Scientist: The binder covers a mostly helical surface, with adjoining loops, on an RsbRD N-terminal domain-containing protein from an Acidobacteriota bacterium.

The target sequence is MTEEIRRLLRNGQETIVRTWTEKVTADRRIHTDESLSYLQLVDHIPQIVEELHEALGESRAEAQMIMQGREHGRQRWRQGYELKEVVRELTLLRVTLVEFIEHYRGALTPRPPEELARSFHRINVFMDDEIYRTVEAYLDASGNPQSN

The starting 93-residue minibinder is SKKKDKRVKKAEKNYADAKDLVKEVKADPRFKDADKKKLDKLLDAAEKNLKKLKKADDDEADDLSRAIRRDLWLVEGDVDTARKRIAAAEAKQ

Predicted starting complex, target first:
Amino acid sequence: MTEEIRRLLRNGQETIVRTWTEKVTADRRIHTDESLSYLQLVDHIPQIVEELHEALGESRAEAQMIMQGREHGRQRWRQGYELKEVVRELTLLRVTLVEFIEHYRGALTPRPPEELARSFHRINVFMDDEIYRTVEAYLDASGNPQSN
Amino acid sequence: SKKKDKRVKKAEKNYADAKDLVKEVKADPRFKDADKKKLDKLLDAAEKNLKKLKKADDDEADDLSRAIRRDLWLVEGDVDTARKRIAAAEAKQ
Repeated sequence: MTEEIRRLLRNGQETIVRTWTEKVTADRRIHTDESLSYLQLVDHIPQIVEELHEALGESRAEAQMIMQGREHGRQRWRQGYELKEVVRELTLLRVTLVEFIEHYRGALTPRPPEELARSFHRINVFMDDEIYRTVEAYLDASGNPQSN
Repeated sequence: SKKKDKRVKKAEKNYADAKDLVKEVKADPRFKDADKKKLDKLLDAAEKNLKKLKKADDDEADDLSRAIRRDLWLVEGDVDTARKRIAAAEAKQ
């Protein structure tokens, strides 16, 4: 199950980022993106998806693998995002990931439902960690360097 | 309104930039015909919504501005993806 999901994520990175871009653009809670180029908008999102792919194939989170969320948080502060907009766009990435995998559910080898639920749990834990590190880096960049 | 006028002006500039980018892509034989068709569809959708935006009230203008921005970002994104594919293929040679 995990290896099949890893393959979906690797092969689907373009689709995931594209779908995420569509969700972010449609979301009325996000306004700061309207002045960005495409490359400025996606920032480190593709690299965060790659981190998830690697995290699913290895033992739990290494600090080095969460580095992309930190760089994203710093950049969003520099771009003038409000913190709630940063959290919202990463929440939309989690939704995008879940919907992407659900879309290809029929192509996965049939297994007990607990195995897919375990994979979604791992994805959600990863995204919670990424959001936490992004927020930490944003707050650090904003002049609150002691936030932990 | 002044807010709508700014959105129209920005959308017009971004549309013109996207047209120039697609013209560059269409002149390059390394891009697939399918890539070029997809980009043309995005430009056509953006142009249609830009015409609507010029006539829209403030309530409609936000949704139309977002739709134009989406399509033009997808032009940039699809070009970037195709360029990475082309670069990867050339590196194998």

Colleague: All structures and outcomes here are computed, not measured. The binder's third helix makes most of the contacts. Replaced residues are always the binder's, and the partners they touch are the target's.

Scientist: The first candidate changes lysine 38 to glutamate, arginine 66 to histidine and arginine 69 to leucine. Lys38, in the second helix, lies near like-charged Arg18. In the third, Arg66 hydrogen-bonds to His31 and the backbone of Thr25, Asp27 and Ile30, while Arg69 salt-bridges Asp33 and touches Glu34. Is association disrupted?

Colleague: Yes, severely, in the prediction. No reliable pose emerges. Losing the arginines' polar contacts may be responsible, but the replacements can't be separated.

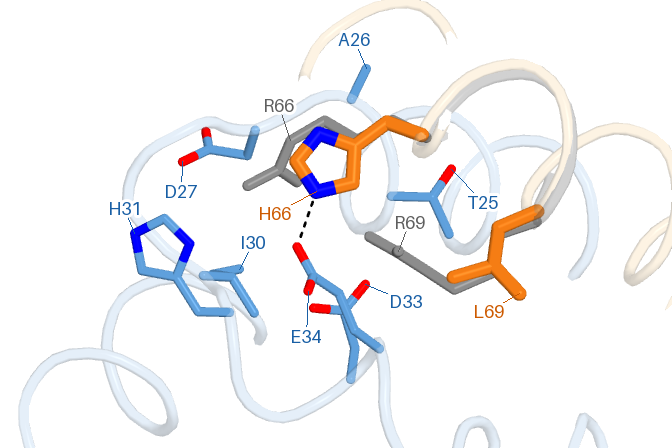
Arginine 66 to histidine and arginine 69 to leucine near target Thr25, Asp33 and Glu34, with old side chains gray, new ones orange and target residues blue. Here and below, any dashes link polar atoms that lie close in one sampled model; the text counts only contacts that most of the models share.

Scientist: Does pairing lysine 38 to glutamate with arginine 69 to histidine, at the Asp33 bridge, reduce binding?

Colleague: Yes, predicted binding falls sharply, again without a dependable pose. Histidine is shorter and mostly neutral, so it probably can't keep that bridge, though Glu38 is also a suspect.

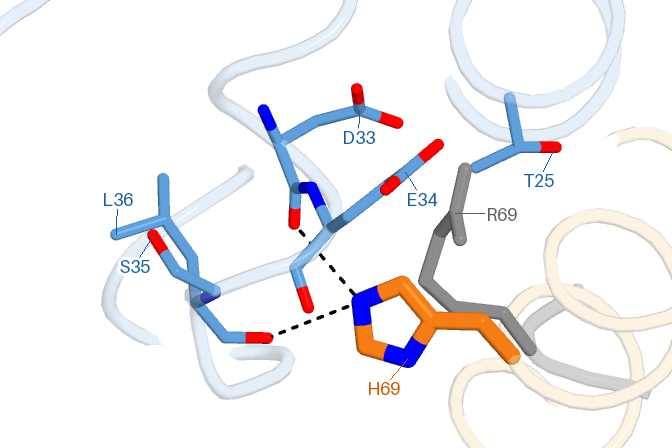
Arginine 69 to histidine near target Asp33 and Glu34.

Scientist: Take arginine 70 to glutamine, glutamate 76 to glutamine and aspartate 80 to glutamate. Arg70 rests against Glu22 and Thr25, Glu76 touches Tyr38 and hydrogen-bonds to its backbone, and Asp80 has no stable partner. How does this rank?

Colleague: Below the incumbent, still the starting design, in predicted binding. The contacts persist, so they don't explain it. Removing positive charge near Glu22 might contribute.

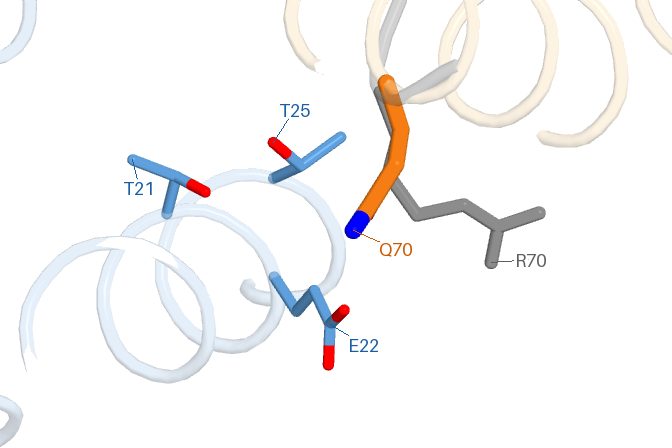
Arginine 70 to glutamine near target Glu22 and Thr25.

Scientist: Asp62 only grazes Arg28. What is your estimate for aspartate 62 to glutamate?

Colleague: It preserves binding, by this estimate. Glu62 finds no lasting partner, suggesting a peripheral position. The incumbent stays.

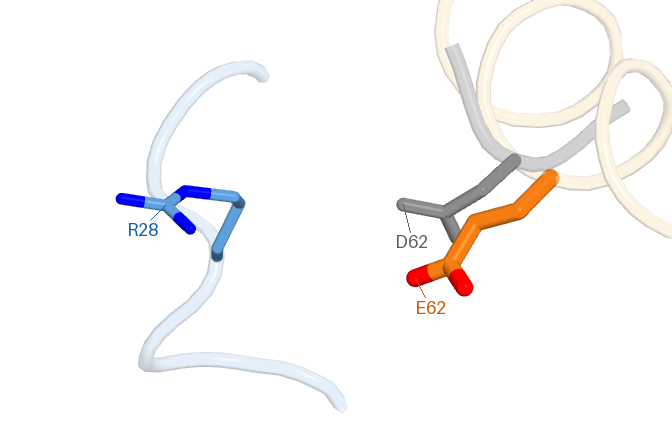
Aspartate 62 to glutamate near target Arg28.

Scientist: Judge arginine 66 to phenylalanine, where the arginine bonds to the target's backbone. Does binding drop?

Colleague: Yes, predicted binding drops steeply, and the pose becomes uncertain. A phenyl ring can't donate hydrogen bonds to backbone carbonyls, which likely explains it.

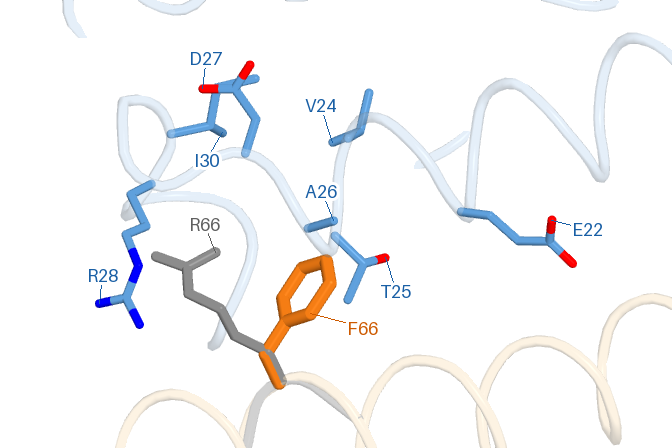
Arginine 66 to phenylalanine, overlaid on the earlier design's pose near target Thr25, Asp27 and Ile30.

Scientist: Asp63 salt-bridges Arg28, beside those backbone bonds. After aspartate 63 to alanine and arginine 66 to tyrosine, is binding more or less avid?

Colleague: Far less avid, the prediction suggests, with no trustworthy pose. A hydroxyl is probably a poor substitute for arginine's branched donor group, and alanine can't form the bridge.

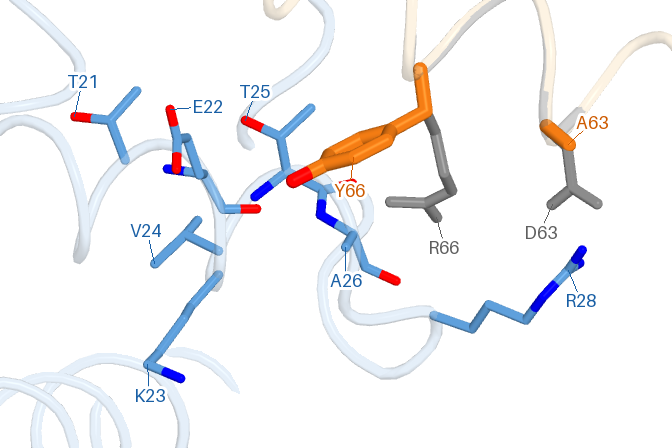
Aspartate 63 to alanine and arginine 66 to tyrosine, overlaid on the earlier design's pose near target Thr25 and Arg28.

Scientist: Trp73 nestles among Thr21, Thr25, Asp33, Tyr38 and Leu41, bonding to the Leu36 backbone. Leu74 lies against Arg18 and Glu22. Do tryptophan 73 to tyrosine and leucine 74 to tyrosine disrupt association?

Colleague: No, association is predicted to improve, and this becomes the incumbent. Tyr73 keeps most of the packing, adds Ser37 and hydrogen-bonds to the backbone of both Asp33 and Leu36. Tyr74 bonds to Glu22 and the Arg18 backbone. Either could account for the gain.

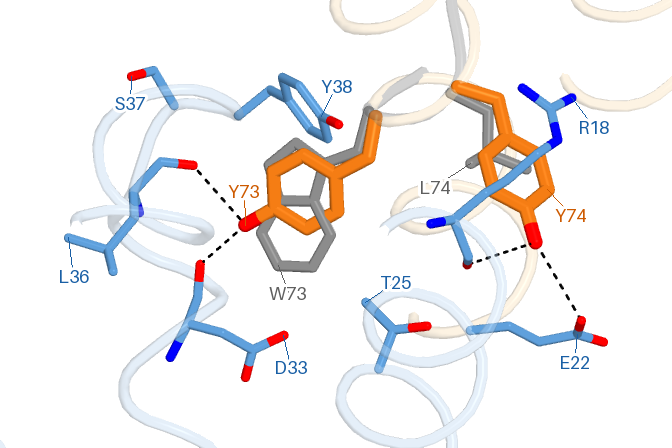
Tryptophan 73 to tyrosine and leucine 74 to tyrosine near target Arg18, Glu22, Asp33 and Leu36.

Scientist: Does reverting tyrosine 74 to leucine, giving up those bonds to Arg18 and Glu22, reduce binding?

Colleague: No, it increases predicted binding and is carried forward. Leu74 fits against Arg18, Thr21 and Glu22, apparently suiting their nonpolar portions. Only Tyr73 now differs from the start, so the earlier gain traces to it.

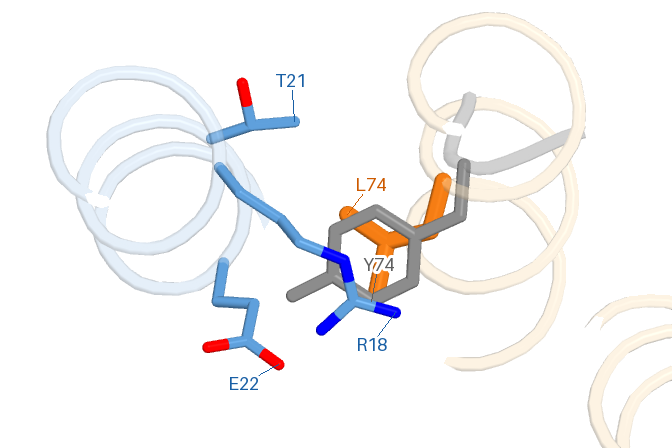
Tyrosine 74 to leucine near target Arg18, Thr21 and Glu22.

Scientist: Consider leucine 42 to glutamate, aspartate 63 to asparagine and tyrosine 73 to histidine. Leu42 brushes Arg18 from the second helix, Asp63 bridges Arg28, and Tyr73 fills its pocket. Where does this rank?

Colleague: Far below the incumbent in predicted binding. Glu42 gains a salt bridge to Arg18, but Asn63 only hydrogen-bonds to Arg28, and His73 loses Thr21, Thr25 and the backbone bonds. An underfilled pocket is one plausible cause.

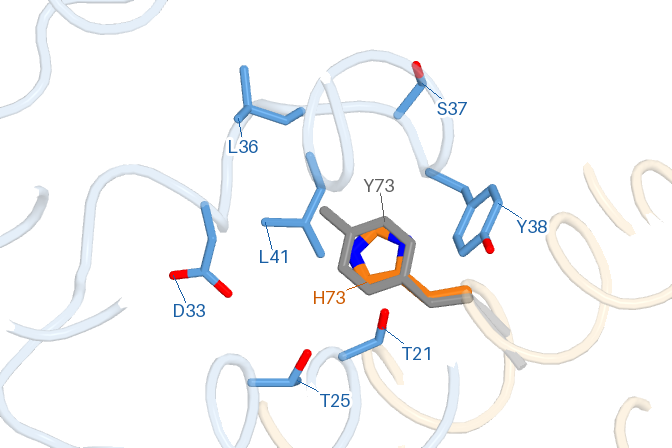
Tyrosine 73 to histidine near target Thr21, Thr25, Tyr38 and Leu41.

Scientist: Thr81 leans on Glu14. Would threonine 81 to alanine strengthen, weaken or preserve binding?

Colleague: Preserve it, by this estimate, so the incumbent stays. Alanine still touches Glu14, which gains a salt bridge from the binder's Arg85.

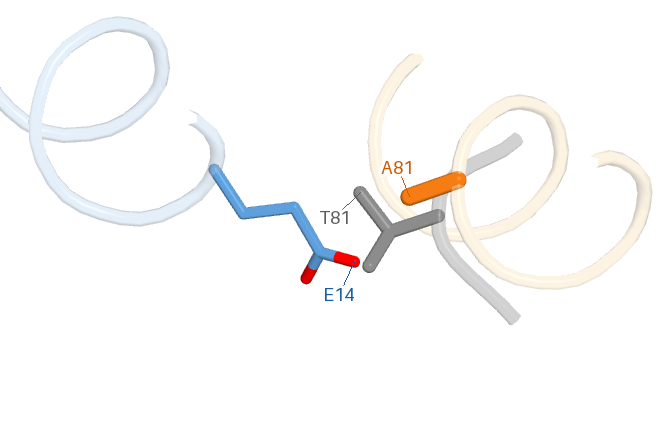
Threonine 81 to alanine beside target Glu14.

Scientist: Judge threonine 81 to serine, at the same Glu14 contact. Does binding drop?

Colleague: No, predicted binding holds steady, and it isn't adopted. The contact remains and the Arg85 bridge appears again. Neither threonine's methyl nor its hydroxyl seems essential.

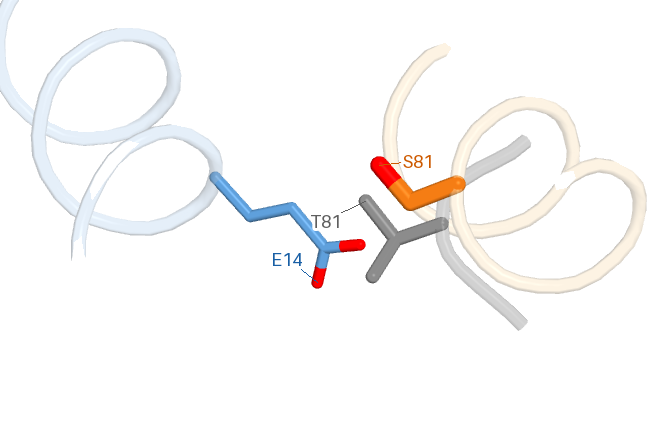
Threonine 81 to serine beside target Glu14.

Scientist: Now asparagine 14 to aspartate, asparagine 49 to aspartate and leucine 74 to methionine. Neither asparagine has a stable partner, while Leu74 touches Arg18, Thr21 and Glu22. More or less avid?

Colleague: Less avid, as modelled. Methionine keeps those partners and the aspartates find none, so contacts offer no explanation. Methionine's flexibility or added negative charge facing an acidic surface might matter.

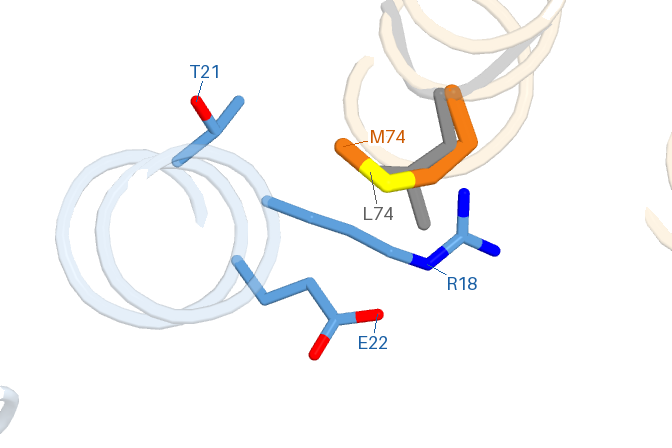
Leucine 74 to methionine near target Arg18, Thr21 and Glu22.

Scientist: Gly77 scarcely reaches Tyr38, a turn beyond Leu74's packing. Do leucine 74 to aspartate and glycine 77 to phenylalanine disrupt association?

Colleague: Yes, heavily, in the prediction. Asp74 bridges Arg18 but sits near like-charged Glu22. Phe77 meets Glu14, Arg18 and Tyr38, while the binder's Tyr73 loses Thr25 and its Thr81 loses Glu14. Repulsion, or a ring wedging the helix away, could be responsible.

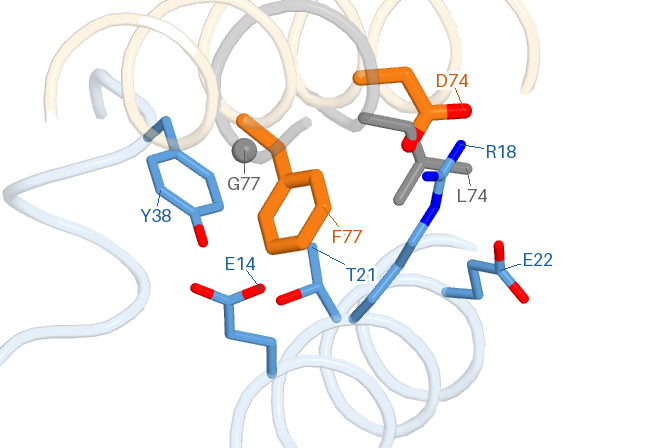
Leucine 74 to aspartate and glycine 77 to phenylalanine near target Glu14, Arg18, Glu22 and Tyr38.

Scientist: Take lysine 10 to tyrosine, tyrosine 73 to phenylalanine and glutamate 76 to alanine. Lys10, in the first helix, bonds to the Glu34 backbone, Tyr73 bonds to the Asp33 and Leu36 backbone, and Glu76 touches Tyr38. Is binding reduced?

Colleague: No, predicted binding increases, making this the incumbent. Tyr10 lies against Glu34 and Ser35, Phe73 packs among Thr21, Thr25, Leu36, Ser37, Tyr38 and Leu41, and Ala76 still touches Tyr38. The binder's Arg70 also gains a bridge to Glu22. No replacement earns sole credit, but the pocket hydrogen bonds look dispensable.

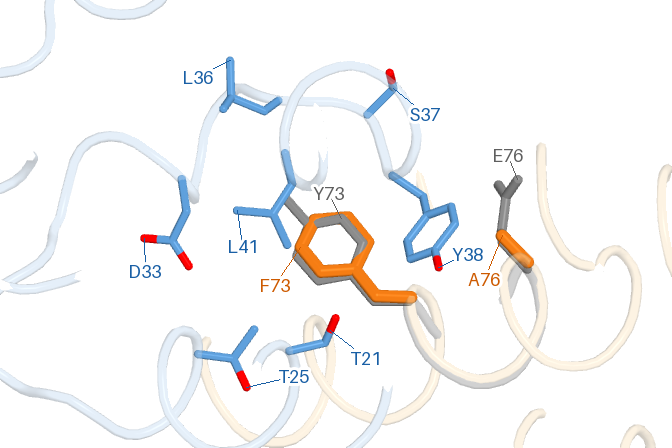
Tyrosine 73 to phenylalanine and glutamate 76 to alanine near target Thr25, Leu36, Tyr38 and Leu41.

Scientist: Arg69 bridges Asp33 and touches Glu34. How does arginine 69 to lysine rank?

Colleague: Below the incumbent in predicted binding. Lysine bonds to the backbone of Asp33, Glu34 and Leu36 but loses the bridge. It also touches Thr25, which the binder's Arg66 and Phe73 no longer pack against. Charge alone seems insufficient.

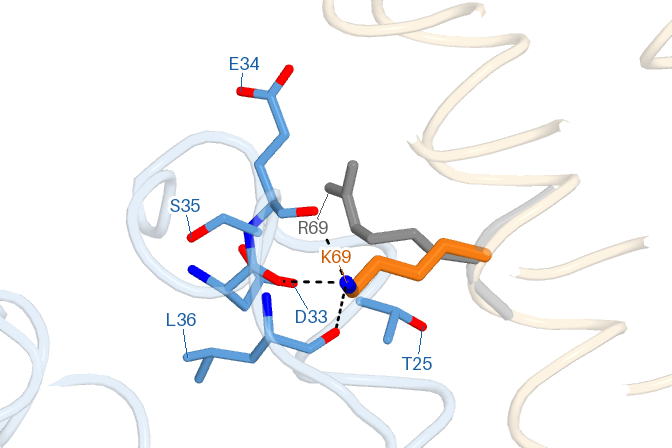
Arginine 69 to lysine near target Thr25, Asp33, Glu34 and Leu36.

Scientist: What is your estimate for arginine 70 to valine, where the arginine bridges Glu22?

Colleague: It weakens binding, by this estimate. Valine touches Glu22 and Thr25 but can't pair with the acid, the likely cost.

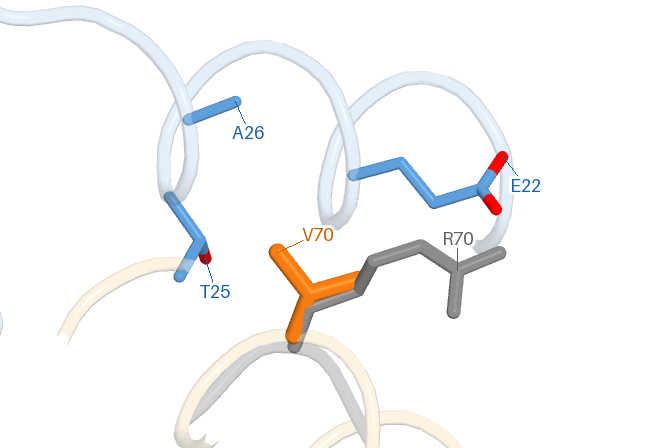
Arginine 70 to valine near target Glu22 and Thr25.

Scientist: Arg66 keeps its backbone bonds and now rests on Thr25 and Ala26. Judge arginine 66 to glutamine: does binding drop?

Colleague: Yes, predicted binding plunges. Glutamine merely skims Thr25 through Arg28. It can donate hydrogen bonds, but probably lacks the reach and charge this site needs.

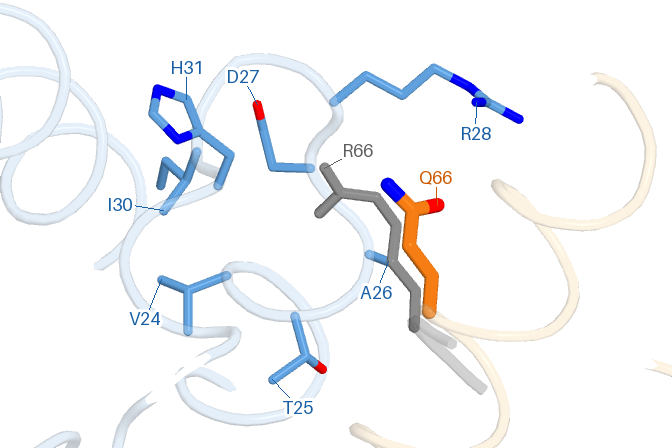
Arginine 66 to glutamine near target Thr25, Asp27 and Ile30.

Scientist: Lys38 sits near Arg18, Arg70 bridges Glu22 and Ala76 touches Tyr38. After lysine 38 to aspartate, arginine 70 to tyrosine and alanine 76 to isoleucine, is binding more or less avid?

Colleague: Much less avid, as computed. Asp38 finds no partner, Tyr70 touches Thr21 and Glu22 without a bridge, and Ile76 stays against Tyr38. The binder's Phe73 loses Leu36 and its Leu74 loses Glu22, so crowding may compound the lost charge pair.

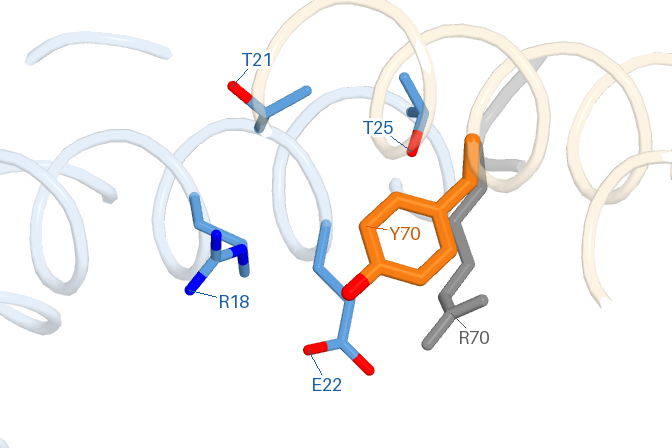
Arginine 70 to tyrosine near target Thr21 and Glu22.

Scientist: Which design comes out best overall?

Colleague: The one carrying lysine 10 to tyrosine, tryptophan 73 to phenylalanine and glutamate 76 to alanine. Its predicted binding far exceeds the start's, with a confidently modelled interface.

Its sequence is SKKKDKRVKYAEKNYADAKDLVKEVKADPRFKDADKKKLDKLLDAAEKNLKKLKKADDDEADDLSRAIRRDLFLVAGDVDTARKRIAAAEAKQ

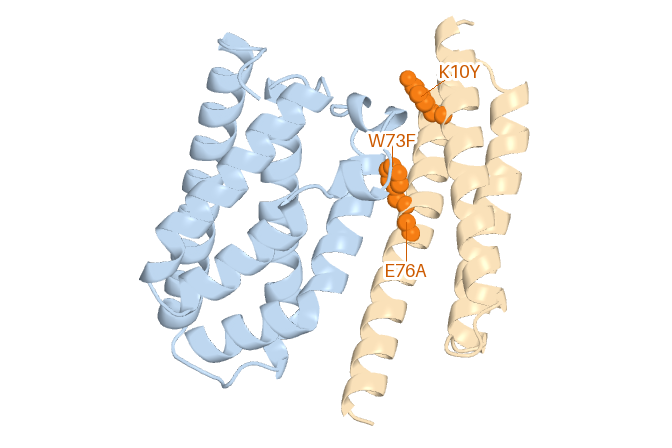
The whole final complex, target pale blue and binder pale orange, with side chains that differ from the start as orange spheres.

Scientist: So what does this target want from a binder?

Colleague: The predictions favor a third helix with arginines around a compact aromatic ring. On the binder, keep Arg66 for the backbone of Thr25, Asp27 and Ile30, Arg69 for Asp33, and Arg70 for Glu22. Position 73 suits phenylalanine or tyrosine, packed among Thr21, Thr25, Tyr38 and Leu41, and position 74 suits leucine. Asp63 and Asp78 pair with the target's Arg28 and Arg18, though neither is tested alone. Tyr10 and Ala76 are favored only together with Phe73, while positions 62 and 81 tolerate modest changes.

Avoid replacing those arginines, even with lysine at 69. Be wary of histidine at 73, an acid at 38 or 74, and bulk at 77, though each is seen only alongside other replacements. An added salt bridge or hydrogen bond is no guarantee of better predicted binding, especially when nearby packing is lost.